Mutating a minibinder against proteasome subunit beta

The target is proteasome subunit beta from Euryarchaeota.

Target sequence: MNDKDRLKGTTTVGVTCKDGIVFATERRASMGNLIAHKVADKIFKIDDHIGATIAGSVSDAQKLMGYISAEVALYRLRNGAPMSVEAAANMTSNILHASRFYPYYVQTLLGGVDEKGPALFSLDPSGGVIKDLMISTGSGSPVAYGVLEDRYNQEMDIEEGTSVVIRAIKAAMERDTYSGNGIKVATITKEEGFKILPDDEVAKKIEELN

Starting binder sequence: MKIFDFFTDDEIIDLINEVIENHGFKPLTEKQKQYIVNVIKDKLGESYYFDSKEENREFLLDFLAYFIKRYQ

The predicted pose of the binder on its target:
């Protein structure tokens, strides 16, 4: 199994809402010694106001998240203020680009809320950065984008956005060649910061869509 | 799982000591070590990270090596 196949893992979605960011990712069942694919589908807290999703190699994700989290923590210590979401994205890009000849085999979404409002970024292994209102990655992303293009708008609140991302992931899971075992959701708002939704709350929202 | 589902404060202190020794960093006072524990709790404690203690240990070692080098 090569590292490029690891980037084709589960489907991940991020959207900007009026009052924050919603991230969602599917969980995939392990297939023998493929437990590393579960790690590749994680949502990470970077700081109170910044979160990220990482898909790819476990060891590369460990290093990248360690470095980003440390830099963001040091920034707050040194400056007495949180790093902006865009600055965090650019810093992540620099880390990835510095290793472009020995790339981190990861696909990253990074987003959060700062004084400029909600912001969402996609970062590829070479350090390329794309800012967008809605982003999906992974093997089911064409299906997820179909749902997002039909149902998403930027004036949605977090509750509406959560429902839309769950619909997008659910649709992608039904069309994926690899059966998923659940959905993880995280929200980032100015008032509550980074929160991972409890599994039972996500299950209730899934039922409400029918 | 949250990172503090896997580690106590004392275990994080042990990881700090391991990083200092392995990297040849300047010794830290116990007050400085506790400060770093508090930074981890404050910034990473609500995080959804890796599935196993071993994977989260590797993450913390990378975090601590990067952080301590620049903290000093």
């Amino acid at each position: 199994m090569n590292d490029k196949d690891r980037l084709k893992g589960t489907t991940t979605v991020g959207v900007t809402c009026k009052d924050g960011i919603v991230f969602a990712t599917e969980r995939r069942a392990s297939m023998g010694n493929l437990i590393a694919h579960k790690v590749a589908d994680k949502i990470f807290k970077i700081d109170d106001h910044i979160g990220a999703t990482i898909a790819g190699s476990v060891s590369d994700a460990q290093k990248l998240m360690g470095y980003i989290s440390a830099e963001v923590a040091l920034y707050r210590l040194r400056n007495g203020a949180p790093m902006s979401v865009e600055a965090a994205a650019n810093m992540t890009s620099n880390i990835l680009h510095a290793s472009r000849f020995y790339p981190y085999y990861v696909q990253t979404l990074l987003g959060g809320v700062d004084e400029k409002g909600p912001a969402l970024f996609s970062l590829d292994p070479s350090g390329g950065v794309i800012k967008d209102l809605m982003i999906s990655t992974g093997s089911g992303s064409p299906v997820a984008y179909g749902v997002l293009e039909d149902r998403y708008n930027q004036e949605m609140d977090i509750e509406e956005g959560t429902s839309v991302v769950i619909r997008a992931i659910k649709a992608a899971m039904e069309r994926d060649t690899y059966s998923g075992n659940g959905i993880k959701v995280a929200t980032i708002t100015k008032e509550e910061g980074f929160k991972i939704l409890p599994d039972d709350e996500v299950a209730k929202k899934i039922e409400e869509l029918n | 799982m949250k990172i503090f589902d896997f580690f106590t404060d004392d275990e994080i202190i042990d990881l700090i000591n391991e990083v200092i020794e392995n990297h040849g960093f300047k010794p830290l006072t116990e007050k400085q070590k506790q400060y770093i524990v508090n930074v981890i709790k404050d910034k990473l404690g609500e995080s959804y990270y890796f599935d196993s203690k071993e994977e989260n240990r590797e993450f913390l070692l990378d975090f601590l090596a990067y952080f301590i080098k620049r903290y000093q």

All structures and binding effects described here come from computational prediction, not laboratory measurement.

1. Q: The binder's loop residue Phe50 rests against the target's Phe44, Ala61 and Gln62. Would F50S make the binder better?
A: Probably not; predicted binding is worse than for the starting design, which remains the running best. The mutant cannot be placed confidently, so its contacts are unknown. A small, polar serine presumably cannot cover the surface that the ring does.

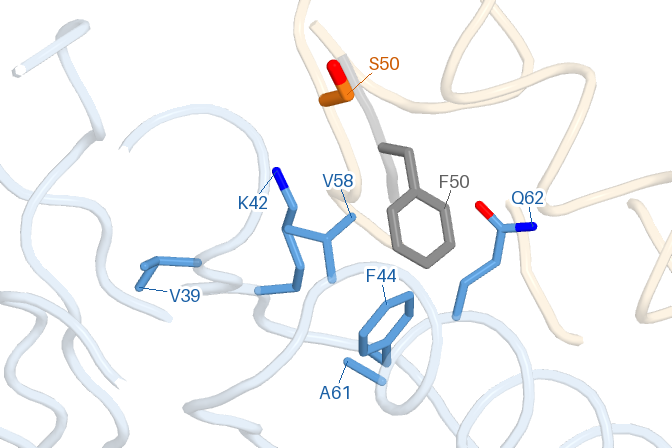
F50S near the target's Phe44, Ala61 and Gln62, with the old side chain gray, the new one orange and target residues blue. The close-ups each come from a single predicted structure, whose polar contacts are dashed; the text counts only contacts that most of the models share.

2. Q: In binder helix 2, Lys43 forms salt bridges with the target's Asp47 and Asp48 but lies near the positive Arg76. Does K43N represent an improvement in binding?
A: Yes, a large predicted improvement, and it becomes the running best. Asn43 only grazes the target from Lys45 to Asp48. The binder shifts, bringing its Tyr35 and Val39 onto target Ala73, while its Tyr49 and Phe50 leave target Phe44. A short, neutral side chain may relieve repulsion and allow a better fit, outweighing the lost salt bridges.

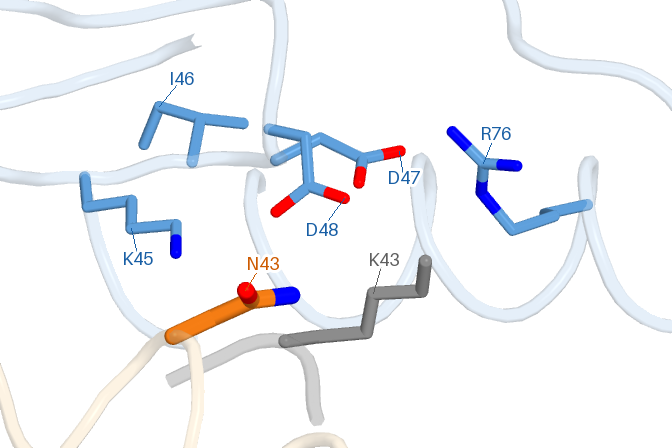
K43N with the target's Lys45, Ile46, Asp47, Asp48 and Arg76.

3. Q: Tyr71, in binder helix 3, now lies against the target's Leu74 and Leu77. Is Y71L favourable or unfavourable for binding?
A: Favourable in the prediction, and it is carried forward. Leu71 keeps only the Leu74 contact, while in the binder's loop Tyr48 moves toward target Asp41 and Tyr49 regains target Phe44. Leucine's shape may suit this hydrophobic spot, though the contacts do not clearly explain the gain.

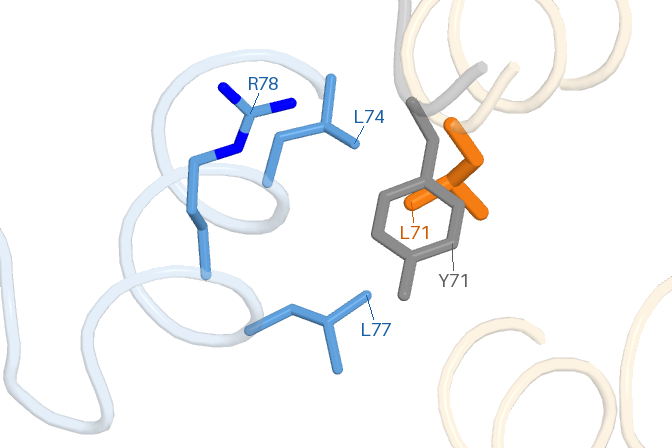
Y71L beside the target's Leu74, Leu77 and Arg78.

4. Q: Tyr66, in binder helix 3, packs against the target's Tyr67, Ala70 and Glu71 and hydrogen-bonds to that glutamate. Should Y66R bind worse than the running best?
A: Yes, far worse by prediction, and no reliable bound arrangement emerges. Arginine could in principle pair with the glutamate, but its flexible, charged chain is probably a poor substitute for a ring lying flat on the target helix.

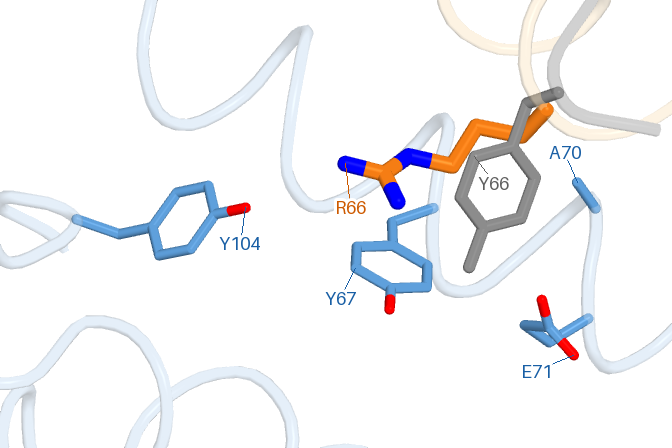
Y66R with the target's Tyr67, Ala70 and Glu71.

5. Q: The binder's Asn43 now touches the target's Ile46. Is N43Q an improvement over the running best?
A: No, it is predicted to be a large step backward. Gln43 hydrogen-bonds to the Ile46 backbone and touches target Asp47, but binder Tyr35 loses its packing on target Ala73. Since glutamine and lysine both fare worse than asparagine, short length seems to matter here, and neutrality alone is not enough.

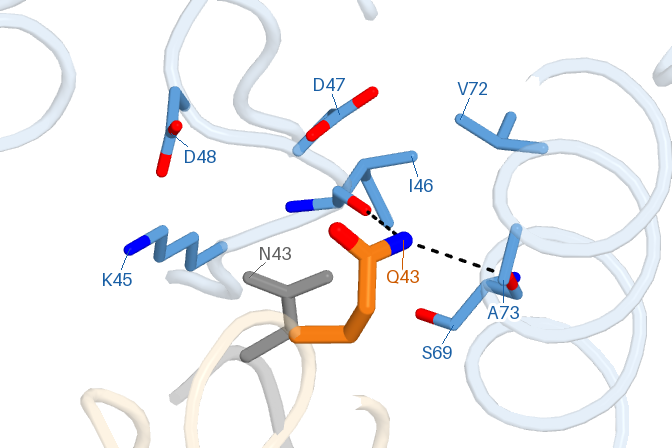
N43Q near the target's Ile46, Asp47 and Ala73.

6. Q: Val39, in binder helix 2, sits on the target's Ala73. Does V39L undermine what the running best does well?
A: Yes, predicted binding falls sharply. Leu39 still touches Ala73, but the binder shifts and its Tyr35 loses both packing and a hydrogen bond there. The longer side chain probably props apart closely fitted helices.

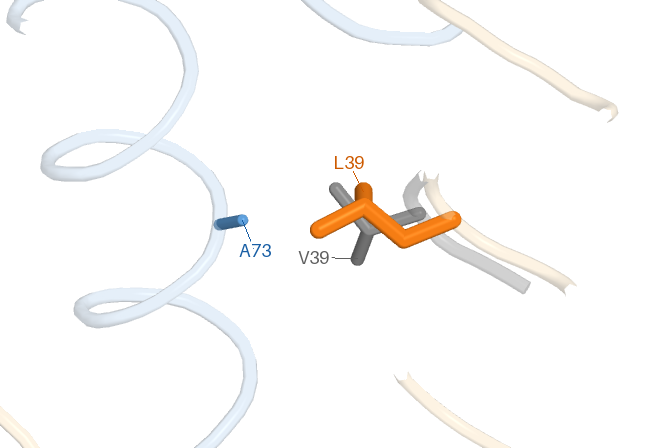
V39L opposite the target's Ala73.

7. Q: The binder's loop residue Ser47 contacts the target's Phe44. Would S47T make the binder better?
A: Probably, yes; predicted binding improves and this mutant becomes the running best. Thr47 packs against the target's strand residues Ile43, Phe44, Phe194 and Ile196 and hydrogen-bonds to the Lys45 backbone. Binder Tyr48 leaves target Asp41 for Phe44, Gln62 and Met65. The added methyl group likely helps seat the loop on this hydrophobic patch without sacrificing the hydroxyl.

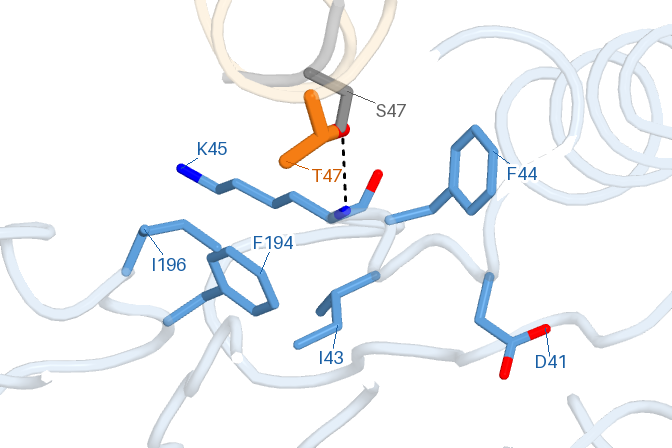
S47T with the target's Ile43, Phe44, Lys45, Phe194 and Ile196.

8. Q: Arg70, in binder helix 3, forms a salt bridge with the target's Glu71, packs against Leu74 and makes a backbone hydrogen bond to Arg78. Does R70N represent an improvement in binding?
A: No, a large regression is predicted. Asn70 keeps the Leu74 and Arg78 contacts but loses the salt bridge, and binder Tyr48 loses some of its hold. Reaching the glutamate appears to require a long, positive side chain.

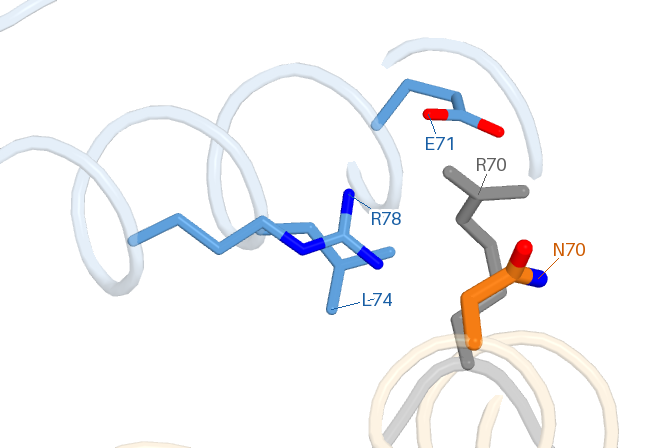
R70N with the target's Glu71, Leu74 and Arg78.

9. Q: The binder's loop residue Glu46 has no lasting contact with the target. Is E46P favourable or unfavourable?
A: Neither; it looks neutral in the prediction and is not kept. Pro46 just brushes target Lys45. The loop apparently accepts proline's rigid backbone, and the glutamate was probably contributing little.

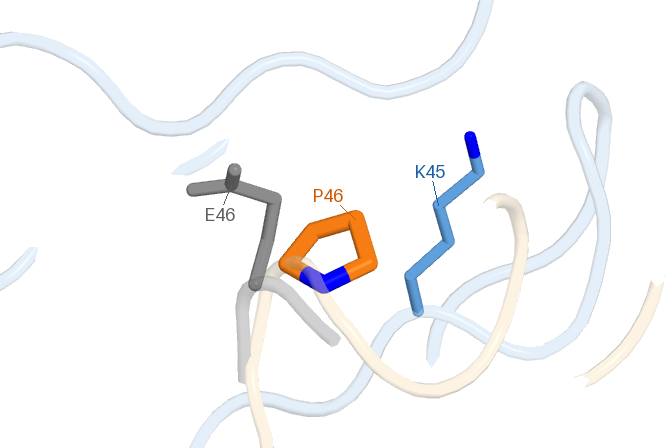
E46P near the target's Lys45.

10. Q: Glu55, in binder helix 3, forms a salt bridge with the target's Lys38. Should E55Q bind worse than the running best?
A: Yes, it is expected to bind worse. Gln55 makes no stable contact, and binder Phe59 slips off target Gln62. Glutamine is nearly the same size as glutamate, which points to the missing charge as the cause.

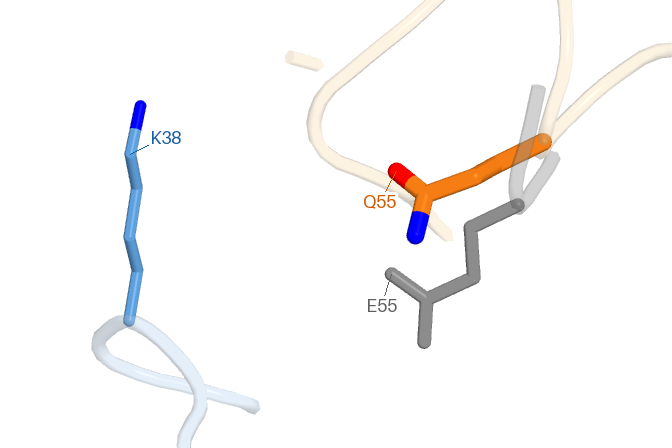
E55Q near the target's Lys38.

11. Q: The binder's loop residue Tyr48 lies against the target's Phe44, Gln62 and Met65 and hydrogen-bonds to the backbone of Met65 and Gly66. Is Y48T an improvement over the running best?
A: No, it is a major step backward in predicted binding. Thr48 only skims Phe44 and Gln62, and the hydrogen bonds disappear. Threonine also has a hydroxyl, but seems too short to span the target's strand and helix as tyrosine does.

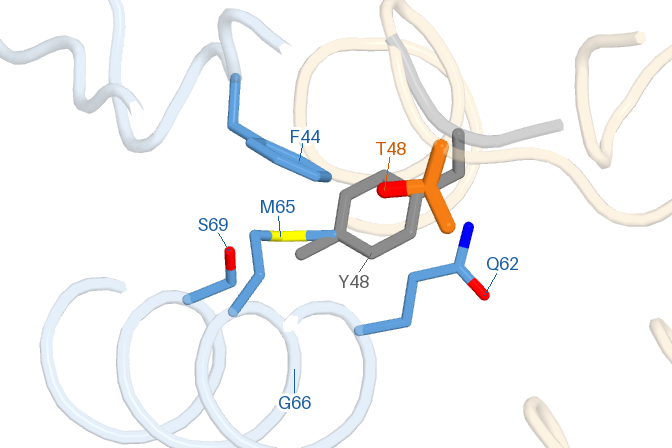
Y48T with the target's Phe44, Gln62, Met65 and Gly66.

12. Q: The binder's loop residue Tyr49 makes a backbone hydrogen bond to the target's Gln62. Does Y49N undermine what the running best does well?
A: No, it keeps pace in the prediction, without replacing the running best. Asn49 has only faint contact with target Lys42 and Gln62. The ring was not packing steadily on the target, which may be why it is dispensable.

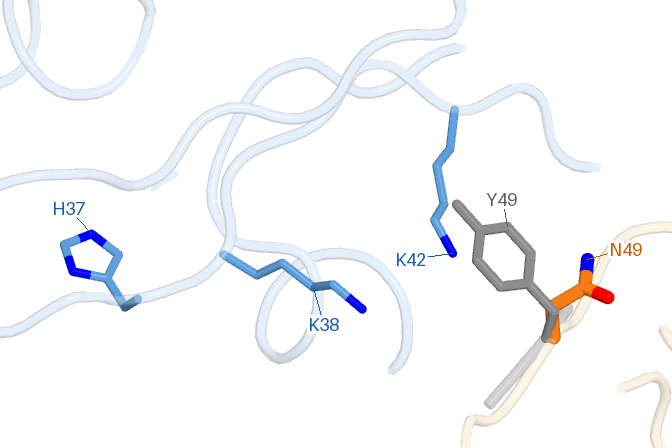
Y49N near the target's His37, Lys38 and Lys42.

13. Q: Phe59, in binder helix 3, covers the target's Gln62 and Gly66. Would F59Q make the binder better?
A: Probably not; predicted binding is much worse. Gln59 hardly reaches target Lys63. Binder Asp62 trades its contacts with target Tyr67 for a salt bridge to Lys63, and binder Thr47 loses target Ile196. Glycine leaves an exposed patch of helix that a flat ring probably covers better than a polar chain.

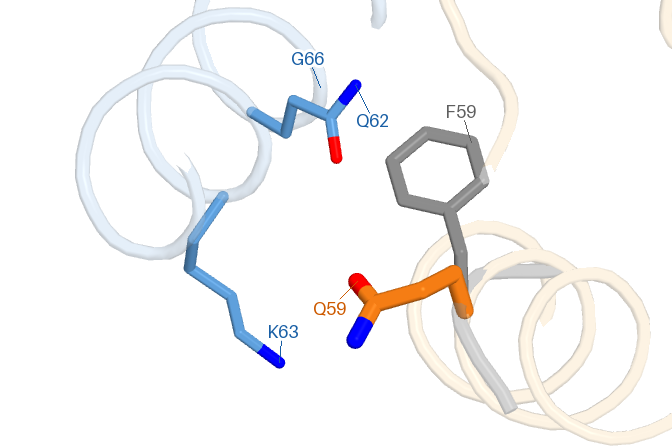
F59Q with the target's Gln62, Lys63 and Gly66.

14. Q: Tyr35, in binder helix 2, packs against the target's Ala73 and Leu77 and hydrogen-bonds to the Ala73 backbone. Does Y35A represent an improvement in binding?
A: No, the prediction is a severe regression. Ala35 makes no consistent contact, and the binder's Asn43 and Tyr48 also lose contacts. The tyrosine likely anchors this end of the interface through both its ring and its hydroxyl.

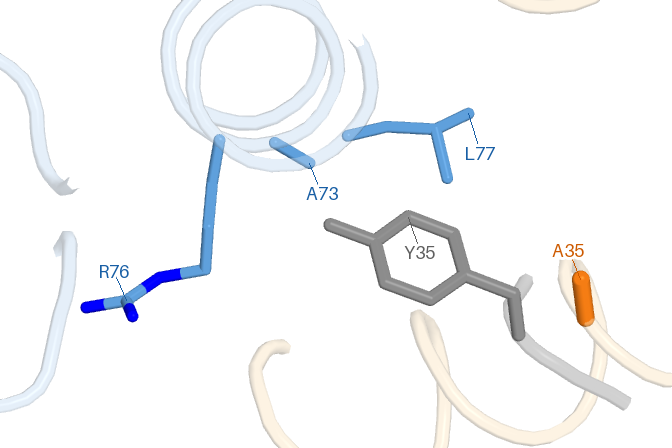
Y35A with the target's Ala73, Arg76 and Leu77.

15. Q: Leu44, in binder helix 2, makes only glancing contact with the target's Ser69. Is L44N favourable or unfavourable?
A: Strongly unfavourable, as modelled. Asn44 has no steady target contact, and the binder's Asn43, Thr47 and Tyr48 each lose some packing. The lost Ser69 contact seems too minor to explain this; leucine may instead support the binder's own fold and position the loop.

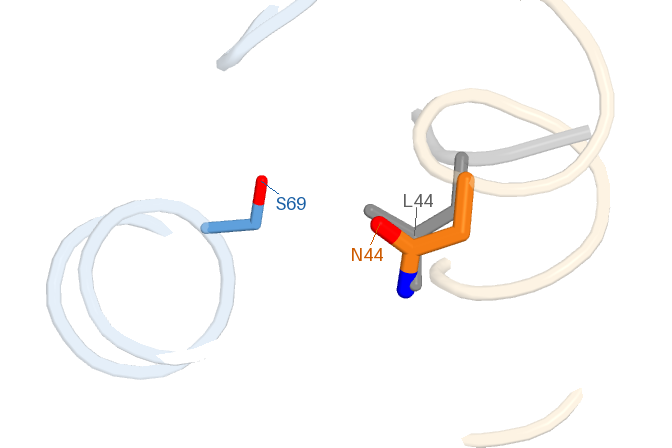
L44N near the target's Ser69.

16. Q: Leu71, in binder helix 3, rests on the target's Leu74. Should L71I bind worse than the running best?
A: Yes, it is predicted to bind far worse. Ile71 scarcely meets Leu74, and the binder's Tyr48 and Asp62 lose contacts with target Gln62 and Tyr67, respectively. Isoleucine branches closer to the backbone, which may spoil its reach or its fit in the helix. With tyrosine also behind leucine, shape seems to matter beyond hydrophobicity.

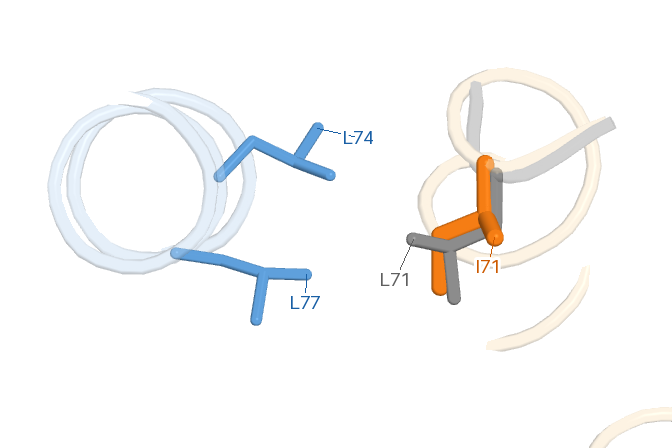
L71I beside the target's Leu74 and Leu77.

The best design overall is K43N+S47T+Y71L, predicted to bind far better than the starting design, with a confidently modelled interface.

Final binder sequence: MKIFDFFTDDEIIDLINEVIENHGFKPLTEKQKQYIVNVIKDNLGETYYFDSKEENREFLLDFLAYFIKRLQ

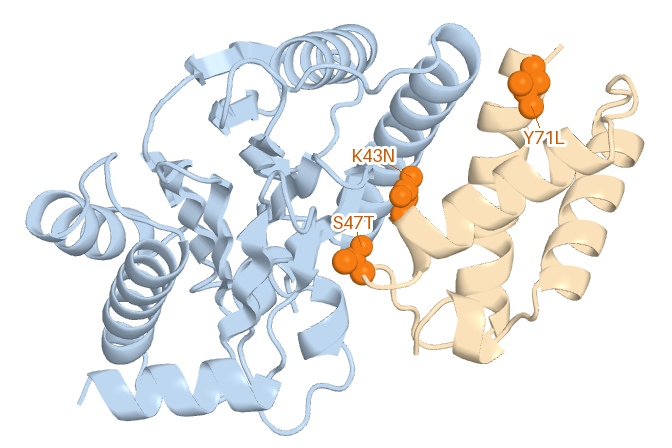
The final complex, with the target pale blue, the binder pale orange and the side chains that differ from the start as orange spheres.

The predictions favor a binder that covers the target helix from Gln62 to Arg78 with closely fitted, largely aromatic side chains. Binder Phe59 lies over target Gly66, Tyr66 over Tyr67 and Ala70, and Tyr35 over Ala73 and Leu77; the binder's Phe63 and Phe67 line the same helix but are untested. On the target's strands, the predictions favor binder Thr47 at the hydrophobic patch around Phe44, with Tyr48 bridging to the helix. They also favor keeping the binder's Phe50 and Leu44, and pairing binder Glu55 with target Lys38 and binder Arg70 with target Glu71.

Binder positions 46 and 49 tolerate the changes tried, whereas fit looks strict at Val39, Asn43 and Leu71. The predictions argue against lengthening binder residues 39 or 43, placing isoleucine at 71, neutralizing 55 or 70, or exchanging the packed rings for small or polar side chains. A new hydrogen bond or salt bridge does not ensure better predicted binding when packing is lost elsewhere.